The starting design was a helical minibinder of 74 residues, modelled with its second and third helices against a DNA-binding MarR family transcriptional regulator from Actinomycetes. All structures and binding effects described here were computed, and none was measured.

Target sequence: MTSTRDELTGEIQQRLIRFIAEVVLYNQAVSAKVGLGASDSQFMTLLQTYGPLTPRQLAEHTGLTSGTVTGVIDRLESHGFVTRKPDPGDRRKVVVTPSMEAIQEKLVPLYADQGAQMQQLLATRSVDELRVILAFLTDSVDNAVAPD

Starting binder: SSEEEFAEAYAEVKELFEKIRDKARRSGSKRRRQFYVELASQVFLYAASFLREQYGMTGDEFNELFEFKQRTFQ

A model of the two together, with the target as the first chain:
Amino acid sequence: MTSTRDELTGEIQQRLIRFIAEVVLYNQAVSAKVGLGASDSQFMTLLQTYGPLTPRQLAEHTGLTSGTVTGVIDRLESHGFVTRKPDPGDRRKVVVTPSMEAIQEKLVPLYADQGAQMQQLLATRSVDELRVILAFLTDSVDNAVAPD
Amino acid sequence: SSEEEFAEAYAEVKELFEKIRDKARRSGSKRRRQFYVELASQVFLYAASFLREQYGMTGDEFNELFEFKQRTFQ
Repeated sequence: MTSTRDELTGEIQQRLIRFIAEVVLYNQAVSAKVGLGASDSQFMTLLQTYGPLTPRQLAEHTGLTSGTVTGVIDRLESHGFVTRKPDPGDRRKVVVTPSMEAIQEKLVPLYADQGAQMQQLLATRSVDELRVILAFLTDSVDNAVAPD
Repeated sequence: SSEEEFAEAYAEVKELFEKIRDKARRSGSKRRRQFYVELASQVFLYAASFLREQYGMTGDEFNELFEFKQRTFQ
């Protein structure tokens, strides 16, 4: 016979799997809302993480041809997500620079709806329930061990 | 206080970037490194949205966090 504890822990684990999947699916949908394709999004993640990159560096990271790289940069620039600036070390070269203003205005707000939904769910809980949820999440984060 | 809570959340996000950077550096393939680059970008967008909505993170603080992430991955 399955105990109530076994049933609850199984259901919690099933919901954790679904939650992870929904987060991944939401992240993949964000690009579509701002009119960016997969290569466009890949360039934006590289530029957000590494900072300004030359077209050559973008080609090296992605494996794309120089013509494809130029097309993606043109499209990102036309949407206001990047600008081309002279390379400080060689003014004949350009560096593709991400626009922090465009990221703040166009990308960051797309995550606000999800945050507001989470806030509404938490608002339905008592303080005691919130303490339990917080303790579980805290323990999960503190005990996470990455396999090597 | 709200200021103290912001500082703790802000610091936790910075530590998460360092953890993701360490994973990226240990990766033996471009594809695996690209995964961590995408994760860092997504964590940044979620965190920036949260810090702005919950604690009123300023544009200057956004820029500092953005630049911190870049320096961390260099």

Along the binder's second helix, Val37 lay against the target's Thr45, Leu46, Thr49 and Tyr50, while Leu45 and Tyr46 met target Tyr111. From the third helix, Phe62 and Phe66 covered a largely nonpolar patch around target Met100 and Ile103. Each variant was built on the running best, initially this design, and compared with it.

The first variant put alanine in place of the binder's Gln42, and predicted binding was essentially unchanged. Glutamine had hydrogen-bonded to target Asn27, whereas alanine merely touched it, so that bond appeared dispensable.

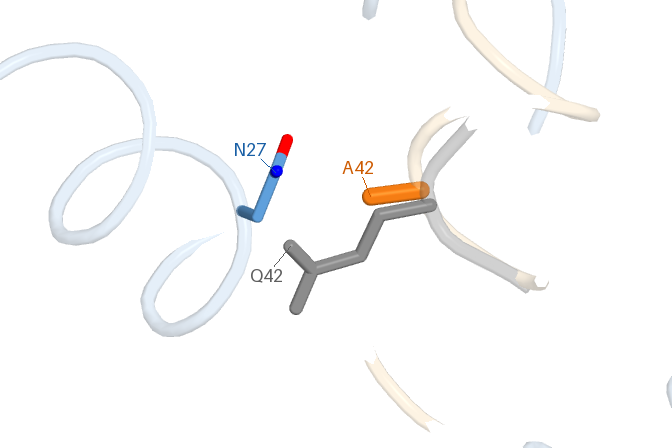
Alanine in place of Gln42 beside Asn27, with the old side chain gray, the new one orange and the target blue. These views use one predicted model apiece and draw its polar contacts as dashes; the text counts only contacts that most of the models share.

Tryptophan in place of Leu45, serine in place of Arg52 and histidine in place of Phe66 together gave a predicted loss. Tryptophan reached beyond target Tyr111 to Gln48, Ile103, Leu107 and Val108. However, serine gave up arginine's hydrogen bond to the target's Gln104 backbone, histidine lost target Pro98 and Ile103, and binder Val37 loosened its hold. More contact at one position did not ensure a better interface.

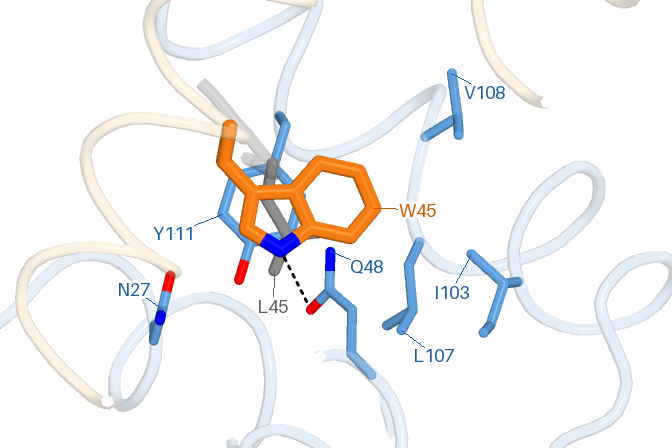
Tryptophan in place of Leu45, with target Gln48, Ile103, Leu107, Val108 and Tyr111.

On its own, isoleucine in place of Leu45 was predicted to diminish binding. Both side chains rested on target Tyr111, so the contacts did not explain the loss. Isoleucine branches closer to the backbone and may have suited this helical site less well.

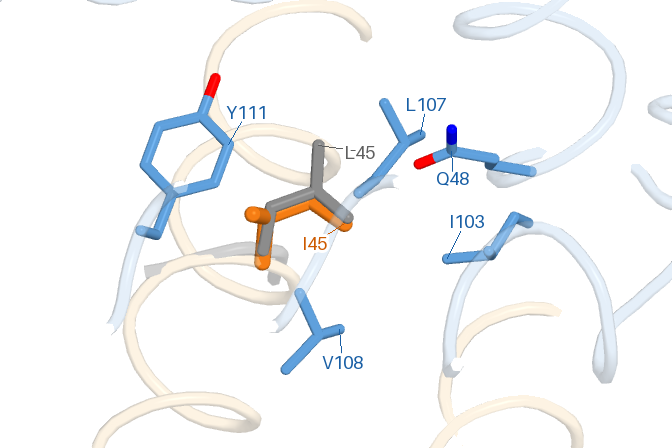
Isoleucine in place of Leu45, with target Tyr111 and its neighbors.

Histidine in place of Ala40, in the second helix, made no appreciable difference to the calculation. The ring settled against target Thr49, which alanine had only grazed, while binder Lys69 lost its hydrogen bond to that threonine. The effects may have cancelled.

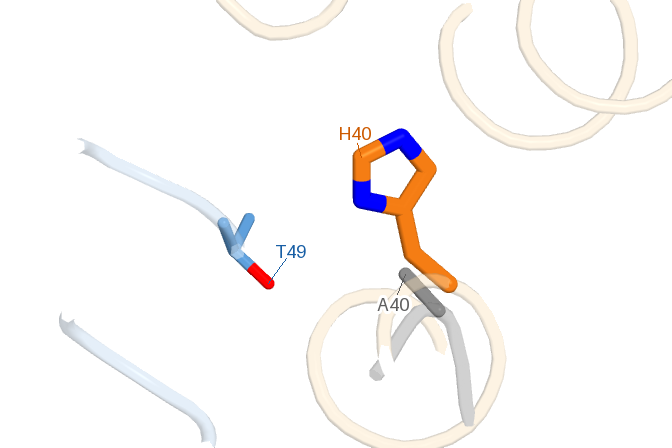
Histidine in place of Ala40, next to target Thr49.

With arginine in place of Lys30, aspartate in place of Leu45 and asparagine in place of Phe62, the modelled interaction got much weaker. No reliable arrangement of the complex emerged, leaving no new contacts to interpret. Burying charged or polar groups where leucine and phenylalanine had met nonpolar surface could be costly, although no replacement could be blamed individually.

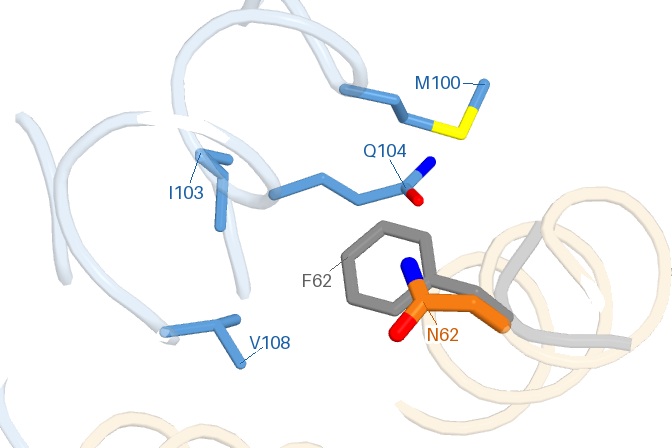
Asparagine in place of Phe62, overlaid on the earlier design's pose, with target Met100, Ile103, Gln104 and Val108.

The calculation disfavored a variant with histidine in place of Leu45, methionine in place of Asn63 and isoleucine in place of Phe66. Histidine added a hydrogen bond to target Gln48, and methionine touched target Met100 as asparagine had. Isoleucine no longer reached target Pro98 or Ile103, and binder Val37 again lost contacts, which may have outweighed the new bond.

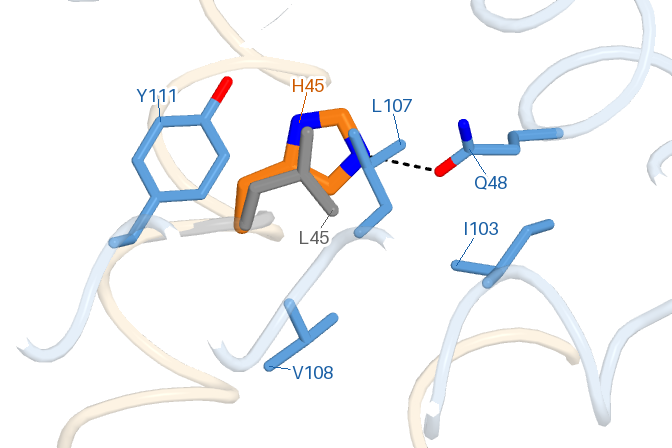
Histidine in place of Leu45, with target Gln48, Leu107 and Tyr111.

Alanine in place of Gln34, arginine in place of Tyr46 and tyrosine in place of Phe73 left predicted binding about level. Alanine dropped glutamine's hydrogen bond to target Thr45. Arginine preserved the old tyrosine's bonds to target Asn27 and Gln114 and its contact with Tyr111, adding a bond to the Val23 backbone. The new ring at binder position 73 still lay on target Thr49 and Tyr50.

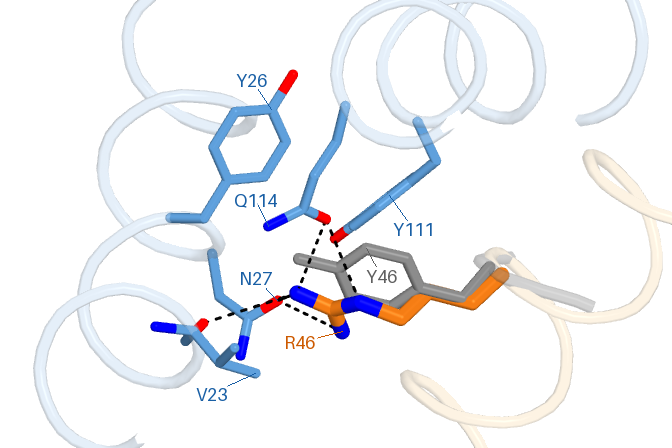
Arginine in place of Tyr46, among target Val23, Asn27, Tyr111 and Gln114.

Arginine in place of Gln34, valine in place of Phe62 and histidine in place of Phe73 produced no clear predicted change. Arginine exchanged target Thr45 for target Gln42, valine nearly left the surface, and histidine had no stable partner. The binder shifted, bringing its Arg21, Ala24 and Arg25 to target Thr49 and Tyr50, which may have compensated. The starting design remained the running best.

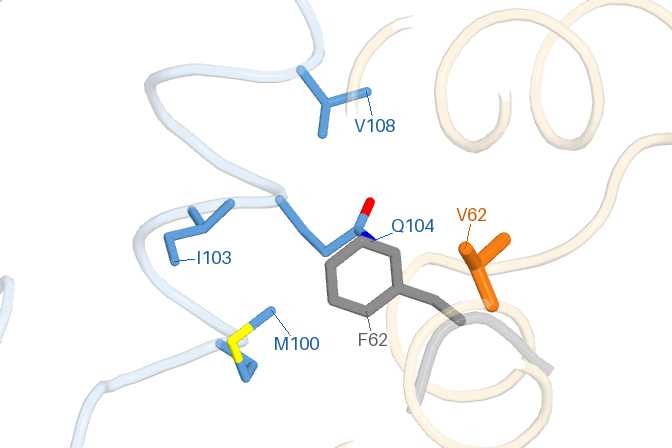
Valine in place of Phe62, with target Met100, Ile103, Gln104 and Val108.

Methionine in place of Gln34, arginine in place of Tyr46 and asparagine in place of Gln70 brought a large predicted gain. Methionine traded the bond to target Thr45 for nonpolar contact with target Leu46. Glutamine at binder position 70 had bonded to the target's Leu47 backbone; the shorter asparagine engaged the backbone of Gln48 and Thr49 and lay against Tyr50 and Gly51.

Arginine made the same contacts as in the earlier, neutral combination, suggesting that it was not the sole cause. All three replacements were carried forward in the new running best.

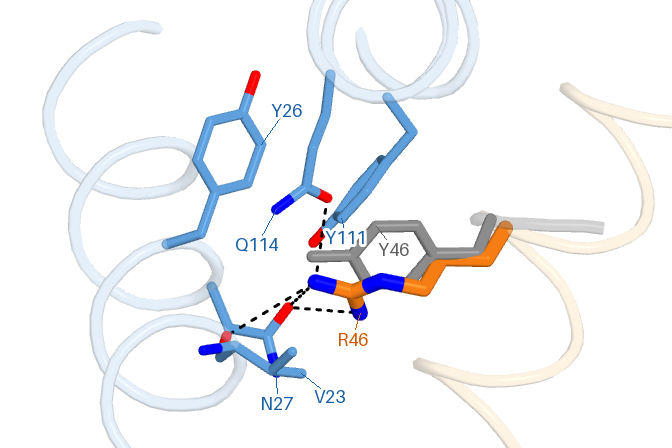
Arginine in place of Tyr46, with target Val23, Asn27, Tyr111 and Gln114.

Asparagine in place of Val37 and valine in place of Phe44 were predicted to diminish binding sharply. The original valine had nestled among target Thr45, Leu46, Thr49 and Tyr50, but polar asparagine only brushed Thr49, and binder Met34 also came off Leu46. Phe44 had scarcely reached the target and its successor made no lasting contact, so any effect there may have involved the binder's own fold.

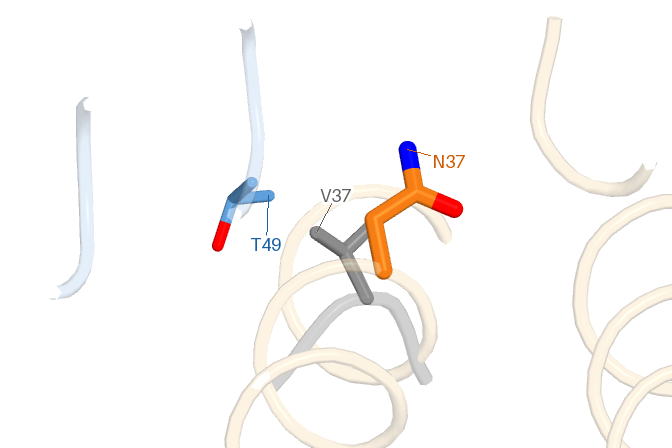
Asparagine in place of Val37 near target Thr49, with the old binder overlaid on the new pose.

Leucine in place of Lys69, in the third helix, was predicted to boost binding. Lysine's hydrogen bond to the target's Gln48 backbone gave way to packing against Thr49, and binder Met34 picked up target Gln42. Leucine may have suited threonine's methyl group while sparing the cost of stripping water from a charge. This variant became the running best.

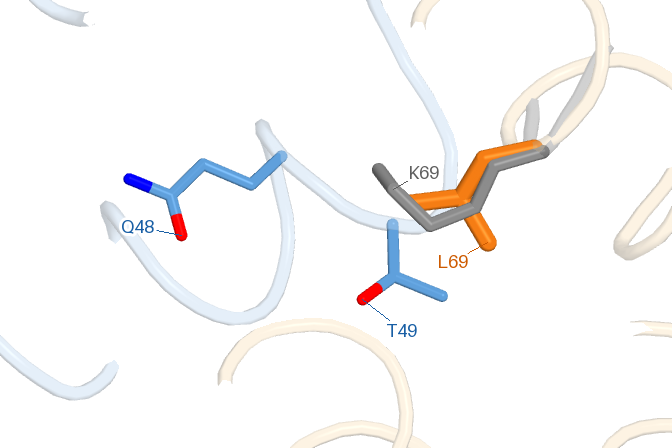
Leucine in place of Lys69, beside target Gln48 and Thr49.

The modelled interaction got stronger with arginine in place of Asn63 and methionine in place of Phe66. Arginine stayed on target Met100 and added a salt bridge to Glu101. Flexible, nonpolar methionine retained phenylalanine's contacts with target Gln48, Pro98, Met100 and Ile103, which histidine and isoleucine had covered only in part.

Elsewhere, binder Arg32 and Phe35 engaged the target's C-terminal tail at Ala146, and Arg32 paired with Asp148. The gain could not be divided among these changes, and both replacements joined the running best.

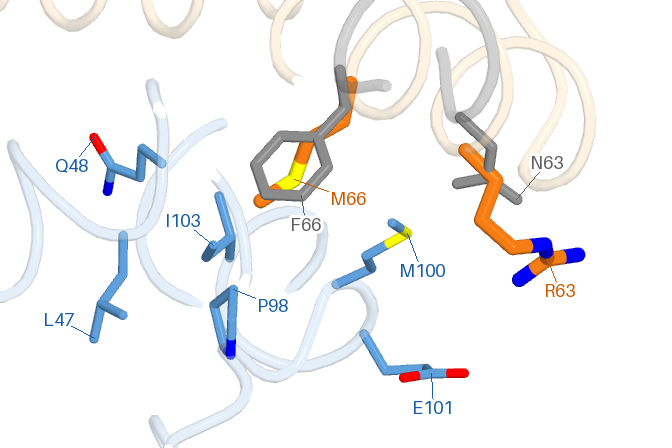
Methionine in place of Phe66 and arginine in place of Asn63, with target Gln48, Pro98, Met100, Glu101 and Ile103.

Methionine in place of Phe44 with arginine in place of Ser49 led to a predicted loss. Methionine found no firm contact. Serine had bonded to the target's backbone at Val108 and Ala112, whereas the long arginine bonded at Tyr111 and extended to Gly115, leaving Val108. A small side chain may have fitted better here, though the tail contacts of binder Arg32 and Phe35 also disappeared.

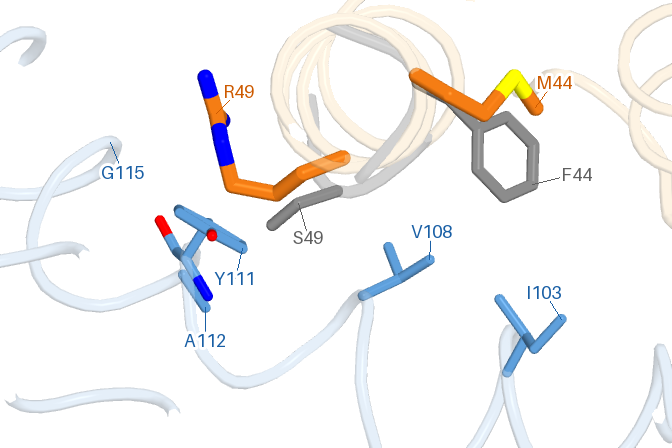
Arginine in place of Ser49 and methionine in place of Phe44, with target Ile103, Val108, Tyr111, Ala112 and Gly115.

Threonine in place of Val37, glutamate in place of Met66 and glutamine in place of Phe73 were strongly disfavored by the calculation. Threonine, similar in shape to valine, kept its contacts and also touched target Thr45 and Leu46. Glutamate held only Met100 of methionine's partners, glutamine let go of target Thr49 and Tyr50, and the tail contacts were lost. A charge on the nonpolar patch was a plausible contributor.

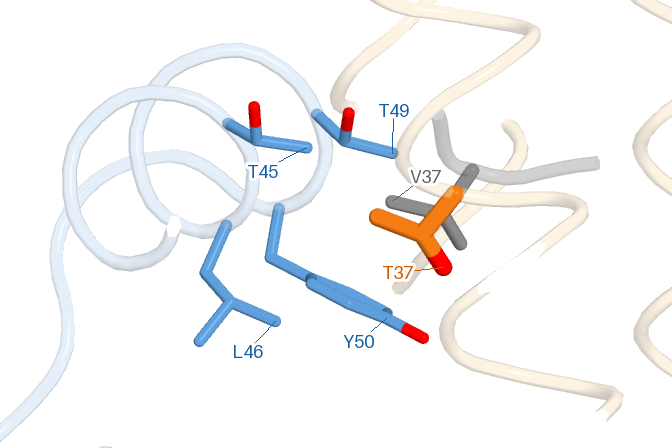
Threonine in place of Val37, with target Thr45, Leu46, Thr49 and Tyr50.

Proline in place of Lys30 and phenylalanine in place of Arg46 weakened the modelled interaction. Proline, which can also distort a helix, lost lysine's contacts with target Glu60 and His61. Phenylalanine still leaned on target Tyr111 but could not hydrogen-bond to Asn27 or Gln114, as both tyrosine and arginine had. Packing on the target's tail also diminished.

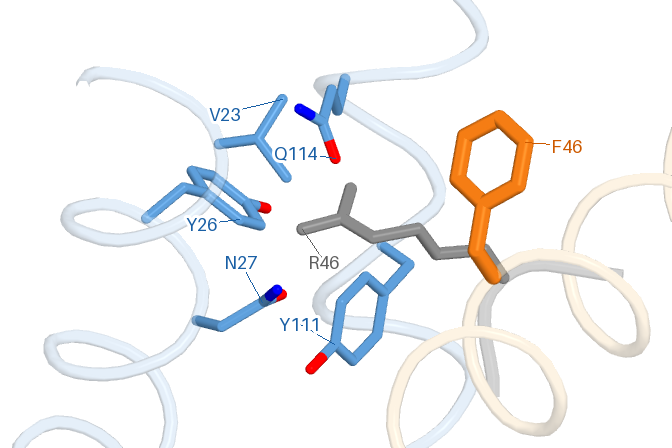
Phenylalanine in place of Arg46, with target Asn27, Tyr111 and Gln114.

Combining leucine in place of Phe50, tyrosine in place of Leu69 and asparagine in place of Phe73 caused a large predicted loss. Phe50 had only skimmed target Gln119, and leucine stayed clear. Tyrosine added contact with target Gln48 and a hydrogen bond to Thr49, while asparagine remained against Thr49 and Tyr50. The tail contacts of binder Arg32 and Phe35 vanished, but that had also accompanied smaller losses, so the size of this one went unexplained.

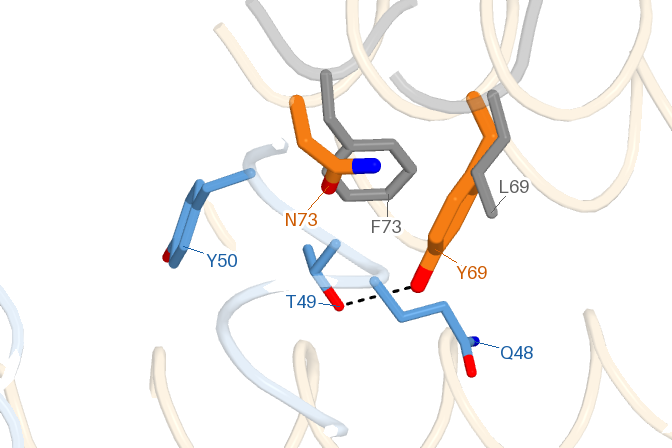
Asparagine in place of Phe73 and tyrosine in place of Leu69, with target Gln48, Thr49 and Tyr50.

Threonine in place of Ser41 and isoleucine in place of Glu53 were disfavored by the calculation. Threonine exchanged serine's hydrogen bond to target Gln48 for bonds to Thr49 and the Thr45 backbone, and isoleucine touched target Ala112 as glutamate had. The tail contacts were again lost, and two side chains branching near the backbone may have made the second helix less stable.

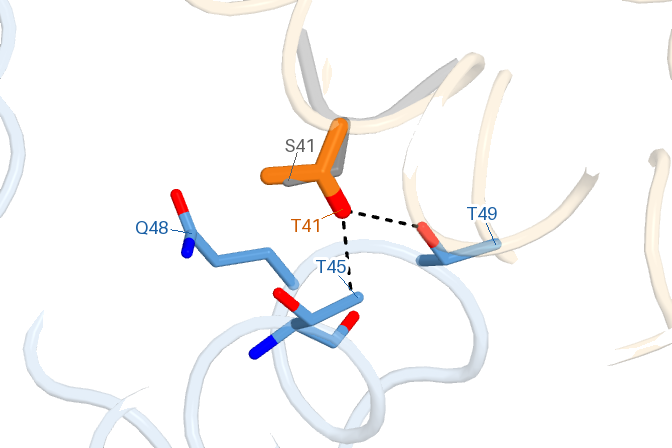
Threonine in place of Ser41, with target Thr45, Gln48 and Thr49.

The best design overall was therefore the one carrying Met34, Arg46, Arg63, Met66, Leu69 and Asn70. Its interface was modelled with confidence, and its predicted binding was far stronger than that of the starting design.

Final binder: SSEEEFAEAYAEVKELFEKIRDKARRSGSKRRRMFYVELASQVFLRAASFLREQYGMTGDEFRELMEFLNRTFQ

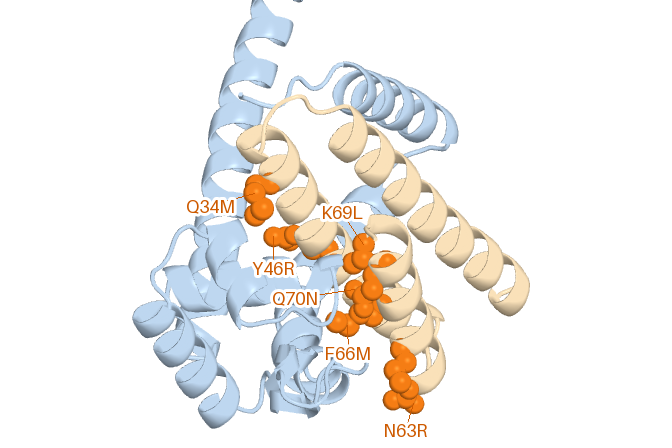
The whole final complex, with the target pale blue, the binder pale orange and side chains that differ from the start as orange spheres.

For this target, the predictions favored nonpolar cover from the binder's Met34, Val37, Leu69 and Phe73 along target Leu46, Thr49 and Tyr50, and from Phe62 and Met66 around target Met100 and Ile103. Leucine was preferred at binder position 45, against target Tyr111. The favored polar groups had specific partners: arginine or tyrosine at position 46 for target Asn27 and Gln114, Asn70 for the backbone of target Gln48 and Thr49, and Arg63 for target Glu101. Serines remained at binder positions 41 and 49, and Arg32 and Phe35 reached the target's tail.

The calculations argued against isoleucine at binder position 45 and, less certainly because the replacements came in groups, against acidic residues at 45 or 66, asparagine at 37 or 62, amides at 73, and proline at 30. Overall, they favored keeping the nonpolar patches covered over trading that cover for extra hydrogen bonds.